# Side-chain substitutions in a minibinder against an LTXXQ motif protein

The target was an LTXXQ motif family protein from Flavobacteriaceae. Its binding site was almost entirely helical, combining a largely hydrophobic stretch near the N-terminus with a more polar surface of charged, amide and aromatic side chains.

Target sequence: MKKIVLTLLLVVAFTTAYGQNKYQERQNKYFVEAAAKEFNLDEQQQKDLTEIRTTMVLAYGESQKAFTAGDITKEEKKAKNREASKAFNNAVIKLTGKNYKELAPFFQRMRDELKGVK

Starting minibinder, 70 residues: PSPKEIRDLIDKTKDLYDHADSDEDQVDVIFDSQVLVAMMEAEVLKNGDDDEVMELAARAIKLNLKIASR

The binder met this site mainly through its second and third helices. All structures and binding effects described here were computed by a prediction model, not measured in a laboratory. Each candidate made one substitution in the current lead, the best design up to that point, and was compared with it.

## Candidate 1: Asn64Asp

The Asn64Asp variant was predicted to bind about as well as the starting design, which remained the lead. In helix 3, both side chains rested against target Val12, suggesting that an added charge was tolerated when the shape stayed similar.

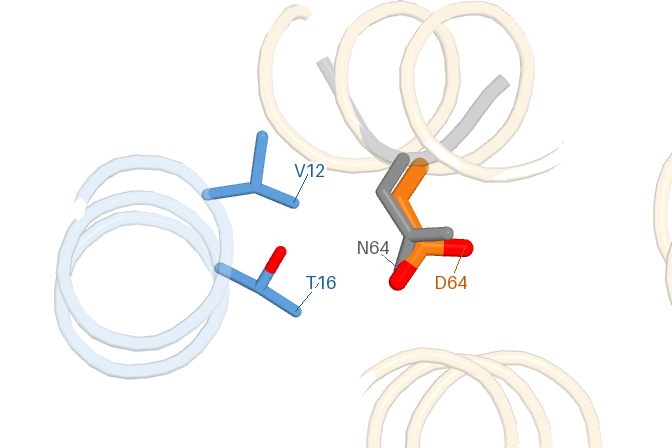
Asn64Asp beside target Val12 and Thr16, with the old side chain gray, the new one orange and target residues blue. Throughout, dashed lines are the polar contacts of just the one model drawn; the discussion ignores those that don't recur across predictions.

## Candidate 2: Glu41Ile

Glu41Ile was expected to strengthen the complex, and this candidate became the current lead. The helix 2 glutamate had touched target Leu9 and hydrogen-bonded to the backbone of Leu10. Isoleucine gave up that bond and nestled against both leucines, which probably suited a nonpolar neighbor better than a carboxylate.

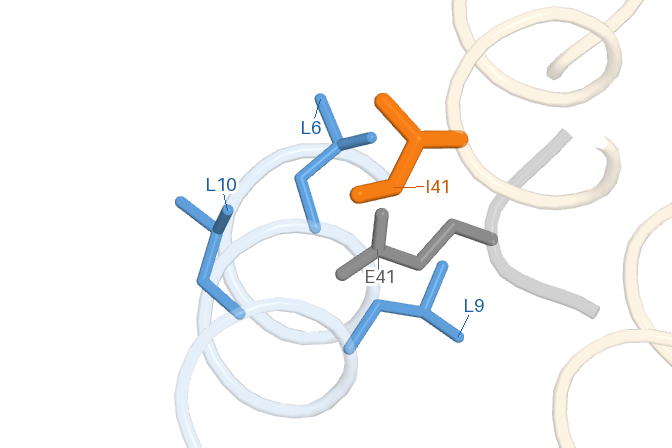
Glu41Ile with target Leu6, Leu9 and Leu10.

## Candidate 3: Leu45Phe

Computed binding was essentially unaltered by Leu45Phe, so leucine stayed. This helix 2 position kept its backbone hydrogen bond to target Lys2, an interaction that needs no particular side chain. Phenylalanine lost leucine's contact with target Leu6, apparently at little cost.

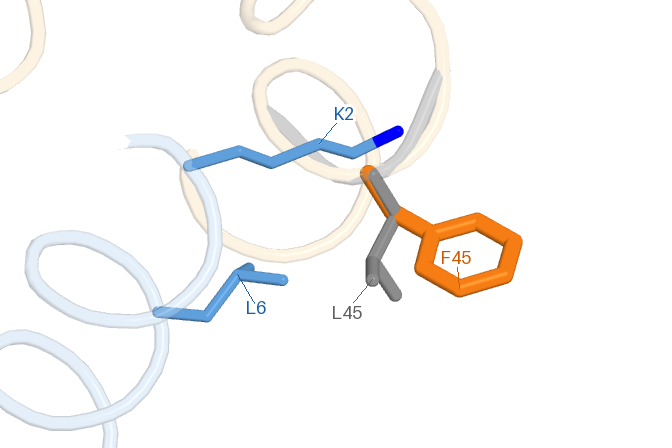
Leu45Phe near target Lys2 and Leu6, with the old binder laid onto the new pose.

## Candidate 4: Glu24Leu

Here Glu24Leu lowered predicted binding and was dropped. Both residues reached target Tyr60 and Asn81 from helix 2, so the contacts alone did not explain the loss. This fairly polar patch may have preferred an acidic partner to a hydrocarbon.

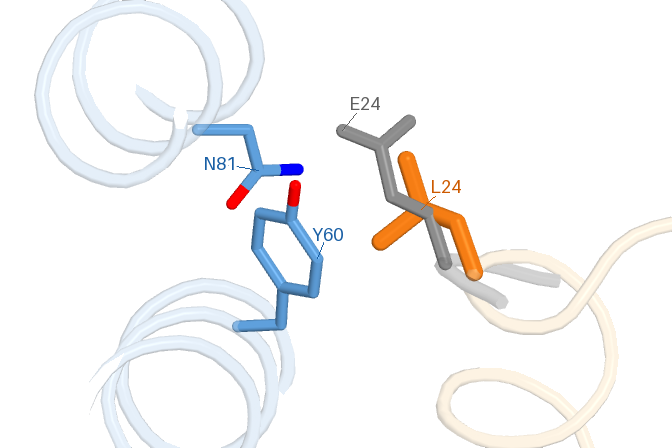
Glu24Leu with target Tyr60 and Asn81.

## Candidate 5: Phe31Tyr

The modelled effect of Phe31Tyr on binding was neutral, leaving the lead unchanged. In the current lead, this helix 2 phenylalanine lay against target Gln64. Tyrosine also reached target Lys65 and Thr68, but the wider footprint brought no evident advantage.

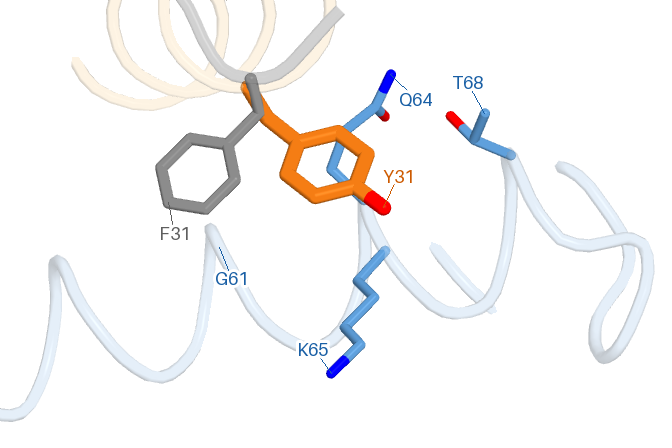
Phe31Tyr with target Gly61, Gln64, Lys65 and Thr68.

## Candidate 6: Ile41Tyr

The Ile41Tyr variant was predicted to bind about as well, and isoleucine was retained. Tyrosine covered target Leu6 as well as Leu9 and Leu10, while binder Ile30 and Val44 picked up target Gln24 and Leu9, respectively. An uncharged surface against the leucines seemed to matter more than side-chain size.

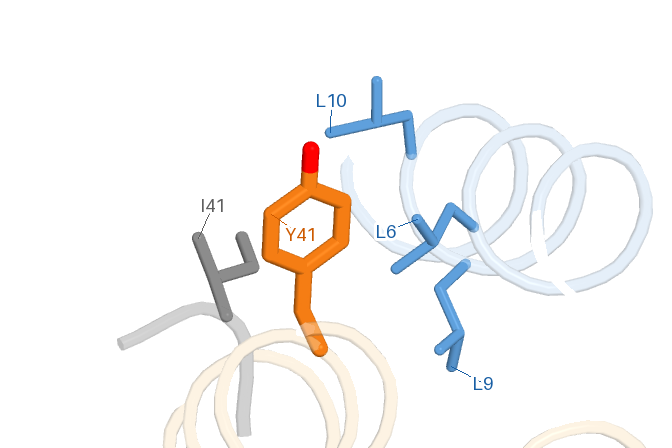
Ile41Tyr with target Leu6, Leu9 and Leu10.

## Candidate 7: Ala68Glu

Ala68Glu was expected to weaken the complex and was set aside. Alanine, late in helix 3, sat against target Thr15 and Thr16. Glutamate kept those contacts and hydrogen-bonded to both threonines, including the Thr16 backbone. The new bonds perhaps failed to repay the cost of crowding a charged group into the interface.

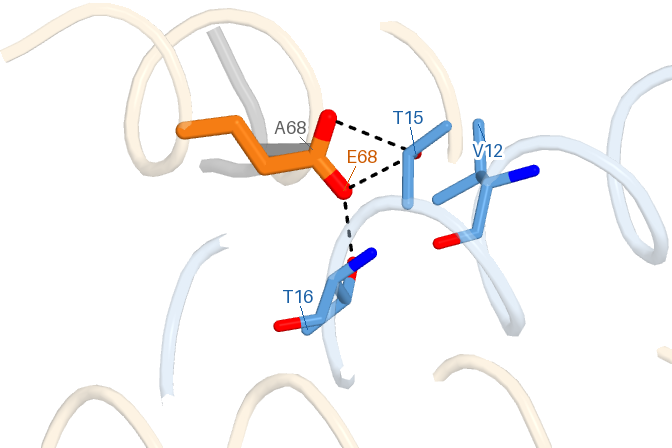
Ala68Glu with target Val12, Thr15 and Thr16.

## Candidate 8: Gln34Pro

Weaker binding was computed for Gln34Pro, so glutamine stayed. It had hydrogen-bonded to the backbone of target Ala13, whereas the proline variant could not be placed reliably on the target. Proline cannot donate that bond and also lacks the backbone NH that helices rely on, so it may have distorted helix 2.

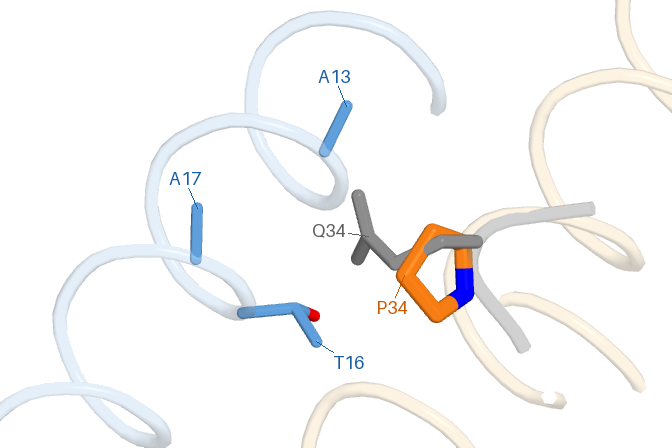
Gln34Pro with target Ala13, Thr16 and Ala17.

## Candidate 9: Glu24Asp

Here Glu24Asp kept predicted binding steady and was not adopted. The shorter acid still touched target Tyr60, and it hydrogen-bonded to Asn81 where glutamate had simply rested against it. Alongside the leucine result, this suggested that charge or polarity mattered more than length.

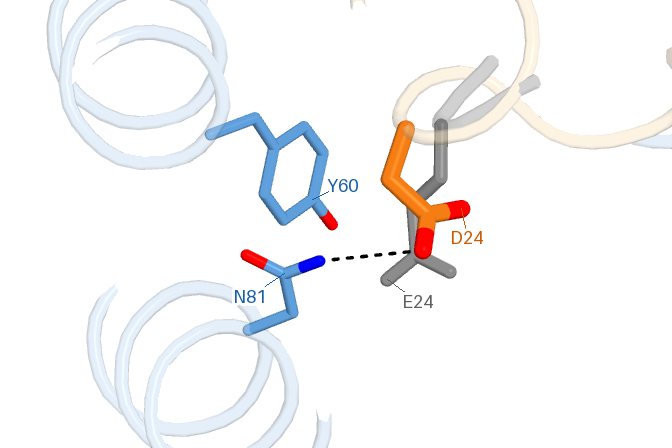
Glu24Asp with target Tyr60 and Asn81.

## Candidate 10: Asp28Glu

The predicted effect of Asp28Glu on binding was strongly positive, and it joined Ile41 in the current lead. Both acids, projecting from helix 2, touched target Gln64 and formed a salt bridge with Lys77. Glutamate's extra methylene may have let the charges meet with better geometry.

Elsewhere, binder Val27 gained contact with target Gln64, and binder Met54 with target Lys2. Binder Asp21 lost its salt bridge to target Lys115, and binder Asp32 its hydrogen bond to target Gln64. These exchanges did not readily account for so large a gain.

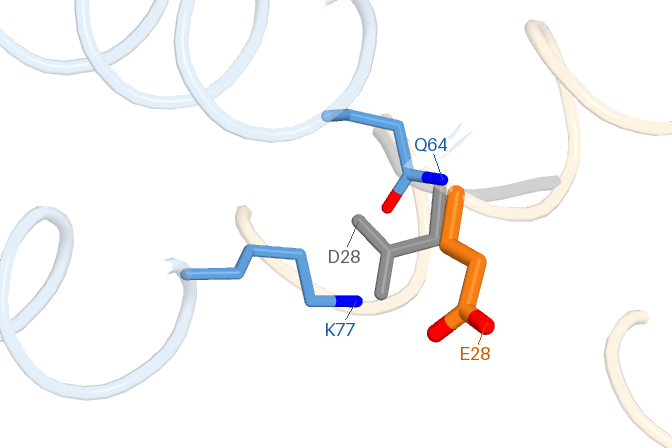
Asp28Glu with target Gln64 and Lys77.

## Candidate 11: Asp49Glu

The Asp49Glu variant was modelled as binding about equally well, so the lead stood. This loop aspartate had no consistent target partner. Glutamate only grazed target Lys2, while binder Met54 lost contact with that lysine. The position was probably too peripheral to offer much.

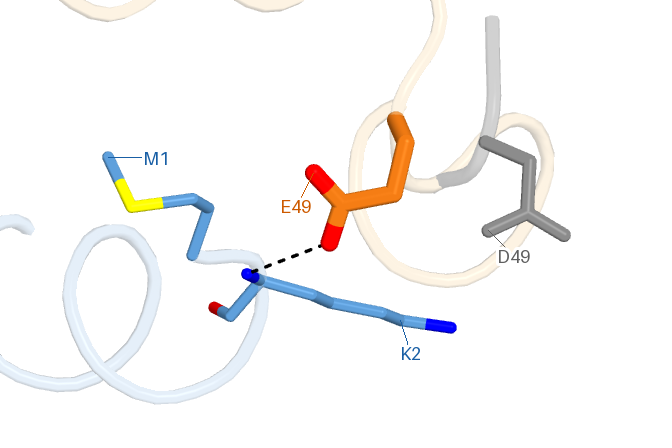
Asp49Glu near target Met1 and Lys2.

## Candidate 12: Phe31Tyr

On the lead carrying Glu28, Phe31Tyr was expected to weaken the complex and was discarded. Either ring met target Gly61, Gln64 and Lys65. Farther away, binder Gln34 and Asn64 lost hydrogen bonds to target Ala13 and Thr16, respectively, and binder Ile41 parted from target Leu10. Since this substitution had been neutral earlier, the hydroxyl's cost seemed to depend on how the rest of the interface sat.

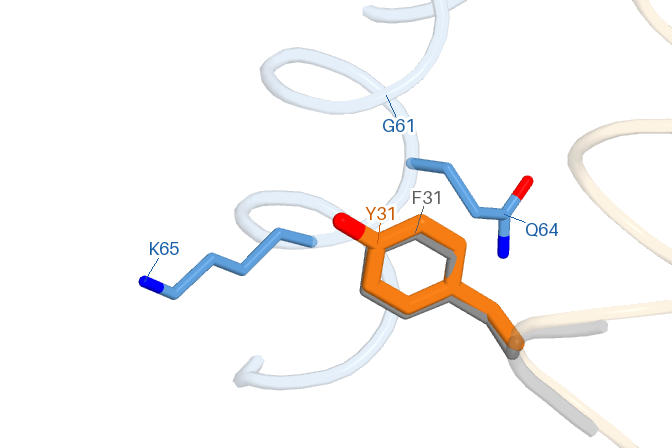
Phe31Tyr with target Gly61, Gln64 and Lys65.

## Candidate 13: Ala68Glu

For Ala68Glu on the current lead, computed binding was much weaker, and alanine stayed. Glutamate touched and hydrogen-bonded to target Thr15 but lost alanine's contact with Thr16. Binder Asn64 also lost its backbone hydrogen bond to that threonine, although binder Asp21 regained its salt bridge with target Lys115. Both attempts suggested a site poorly suited to a long, charged residue.

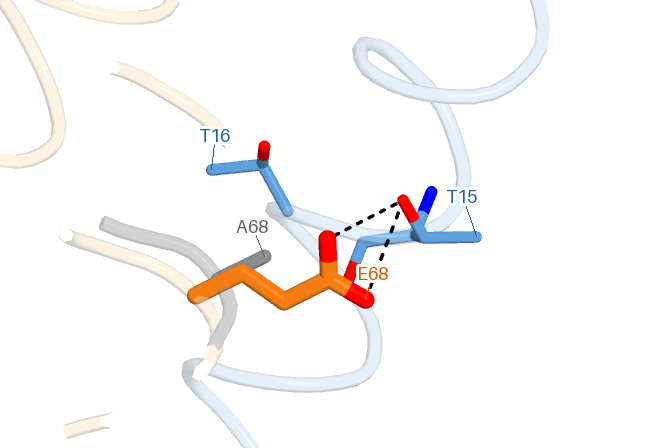
Ala68Glu with target Thr15 and Thr16.

## Candidate 14: Val37Phe

Here Val37Phe sharply lowered predicted binding and was rejected. Valine in helix 2 fitted against target Leu9 and Ala13, and phenylalanine additionally reached Val12. However, binder Gln34 lost its hydrogen bond to target Ala13, and binder Met54 its contact with target Lys2. The ring may have wedged the helices apart.

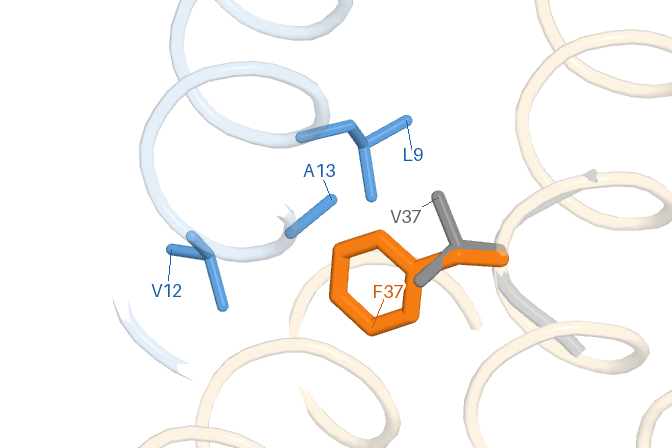
Val37Phe with target Leu9, Val12 and Ala13.

## Candidate 15: Asp32Tyr

The modelled effect of Asp32Tyr on binding was positive, making this candidate the current lead. The helix 2 aspartate no longer had a stable target contact, and tyrosine just brushed target Gln64 and Phe67. Binder Met54 lost touch with target Lys2, and binder Arg70 lost a hydrogen bond to target Gln20. The contacts explained little, though removing an unpaired charge near binder Glu28 may have helped.

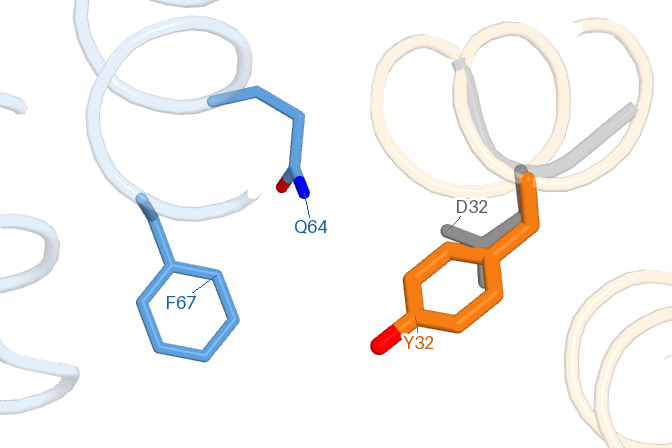
Asp32Tyr with target Gln64 and Phe67.

## Candidate 16: Met40Tyr

The Met40Tyr variant was predicted to bind worse and was not kept. Both side chains met target Leu9 from helix 2, but the binder shifted position. It gained contacts with target Tyr23, Gln24 and Arg111, while binder Asp23 left target Val57, and binder Val27 and Glu28 left target Gln64. A rigid ring was probably harder to accommodate than flexible methionine.

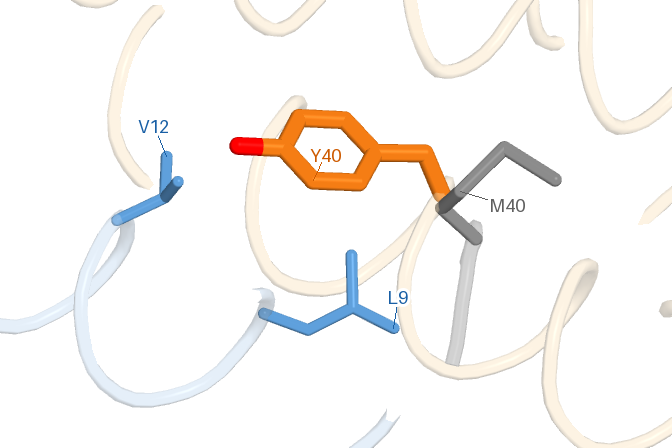
Met40Tyr with target Leu9 and Val12.

## Candidate 17: Val29Ile

Val29Ile was expected to weaken the complex, so valine remained. Neither residue made lasting contact with the target from this helix 2 position. Binder Val27 lost target Gln64, while binder Asn64 and Arg70 gained hydrogen bonds to target Thr16 and Gln20, respectively. The cause was unclear and presumably indirect.

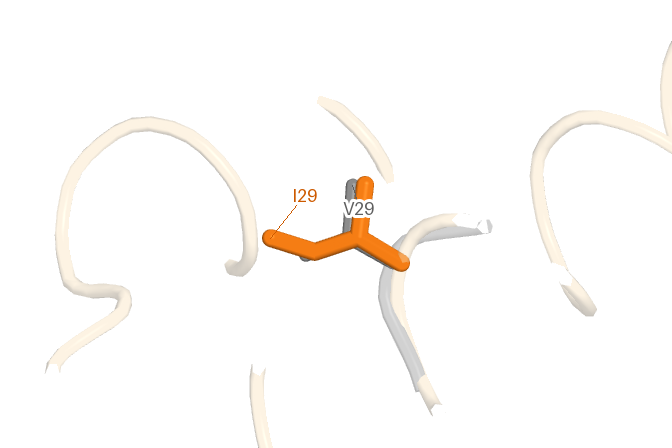
Val29Ile, with no target residue close enough to be drawn.

## The final design and what the target wanted

The best design overall carried Glu41Ile/Asp28Glu/Asp32Tyr. It was predicted to bind far better than the start, with a confidently modelled interface.

Final sequence: PSPKEIRDLIDKTKDLYDHADSDEDQVEVIFYSQVLVAMMIAEVLKNGDDDEVMELAARAIKLNLKIASR

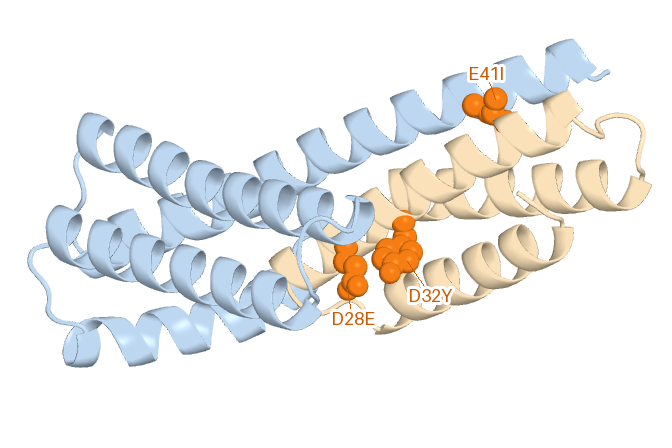
The final complex, with the target pale blue, the binder pale orange and the Glu41Ile/Asp28Glu/Asp32Tyr side chains as orange spheres.

Along the target's N-terminal helix, the predictions favored a closely fitting hydrophobic face, built from binder Val37, Met40, Ile41, Val44, Leu45, Met54, Ile61 and Leu65. Position 41 accepted isoleucine or tyrosine, whereas compact valine was preferred at 37 and flexible methionine at 40. Alongside them, binder Gln34 supplied a hydrogen bond and small Ala68 fitted against the target's threonines.

On the polar surface, the predictions favored acids, above all binder Glu28 facing target Lys77, plus glutamate or aspartate at binder position 24. Binder Asp23 paired with target Arg53 but was never varied. Nearby in the binder, phenylalanine was the safer ring at 31, and tyrosine was preferred to aspartate at 32.

The predictions argued against aromatic bulk at binder positions 37 and 40, glutamate at 68, proline at 34, leucine at 24 and isoleucine at 29. Extra contacts at a single position were a poor guide to the outcome, and the fit of the whole interface appeared to matter more.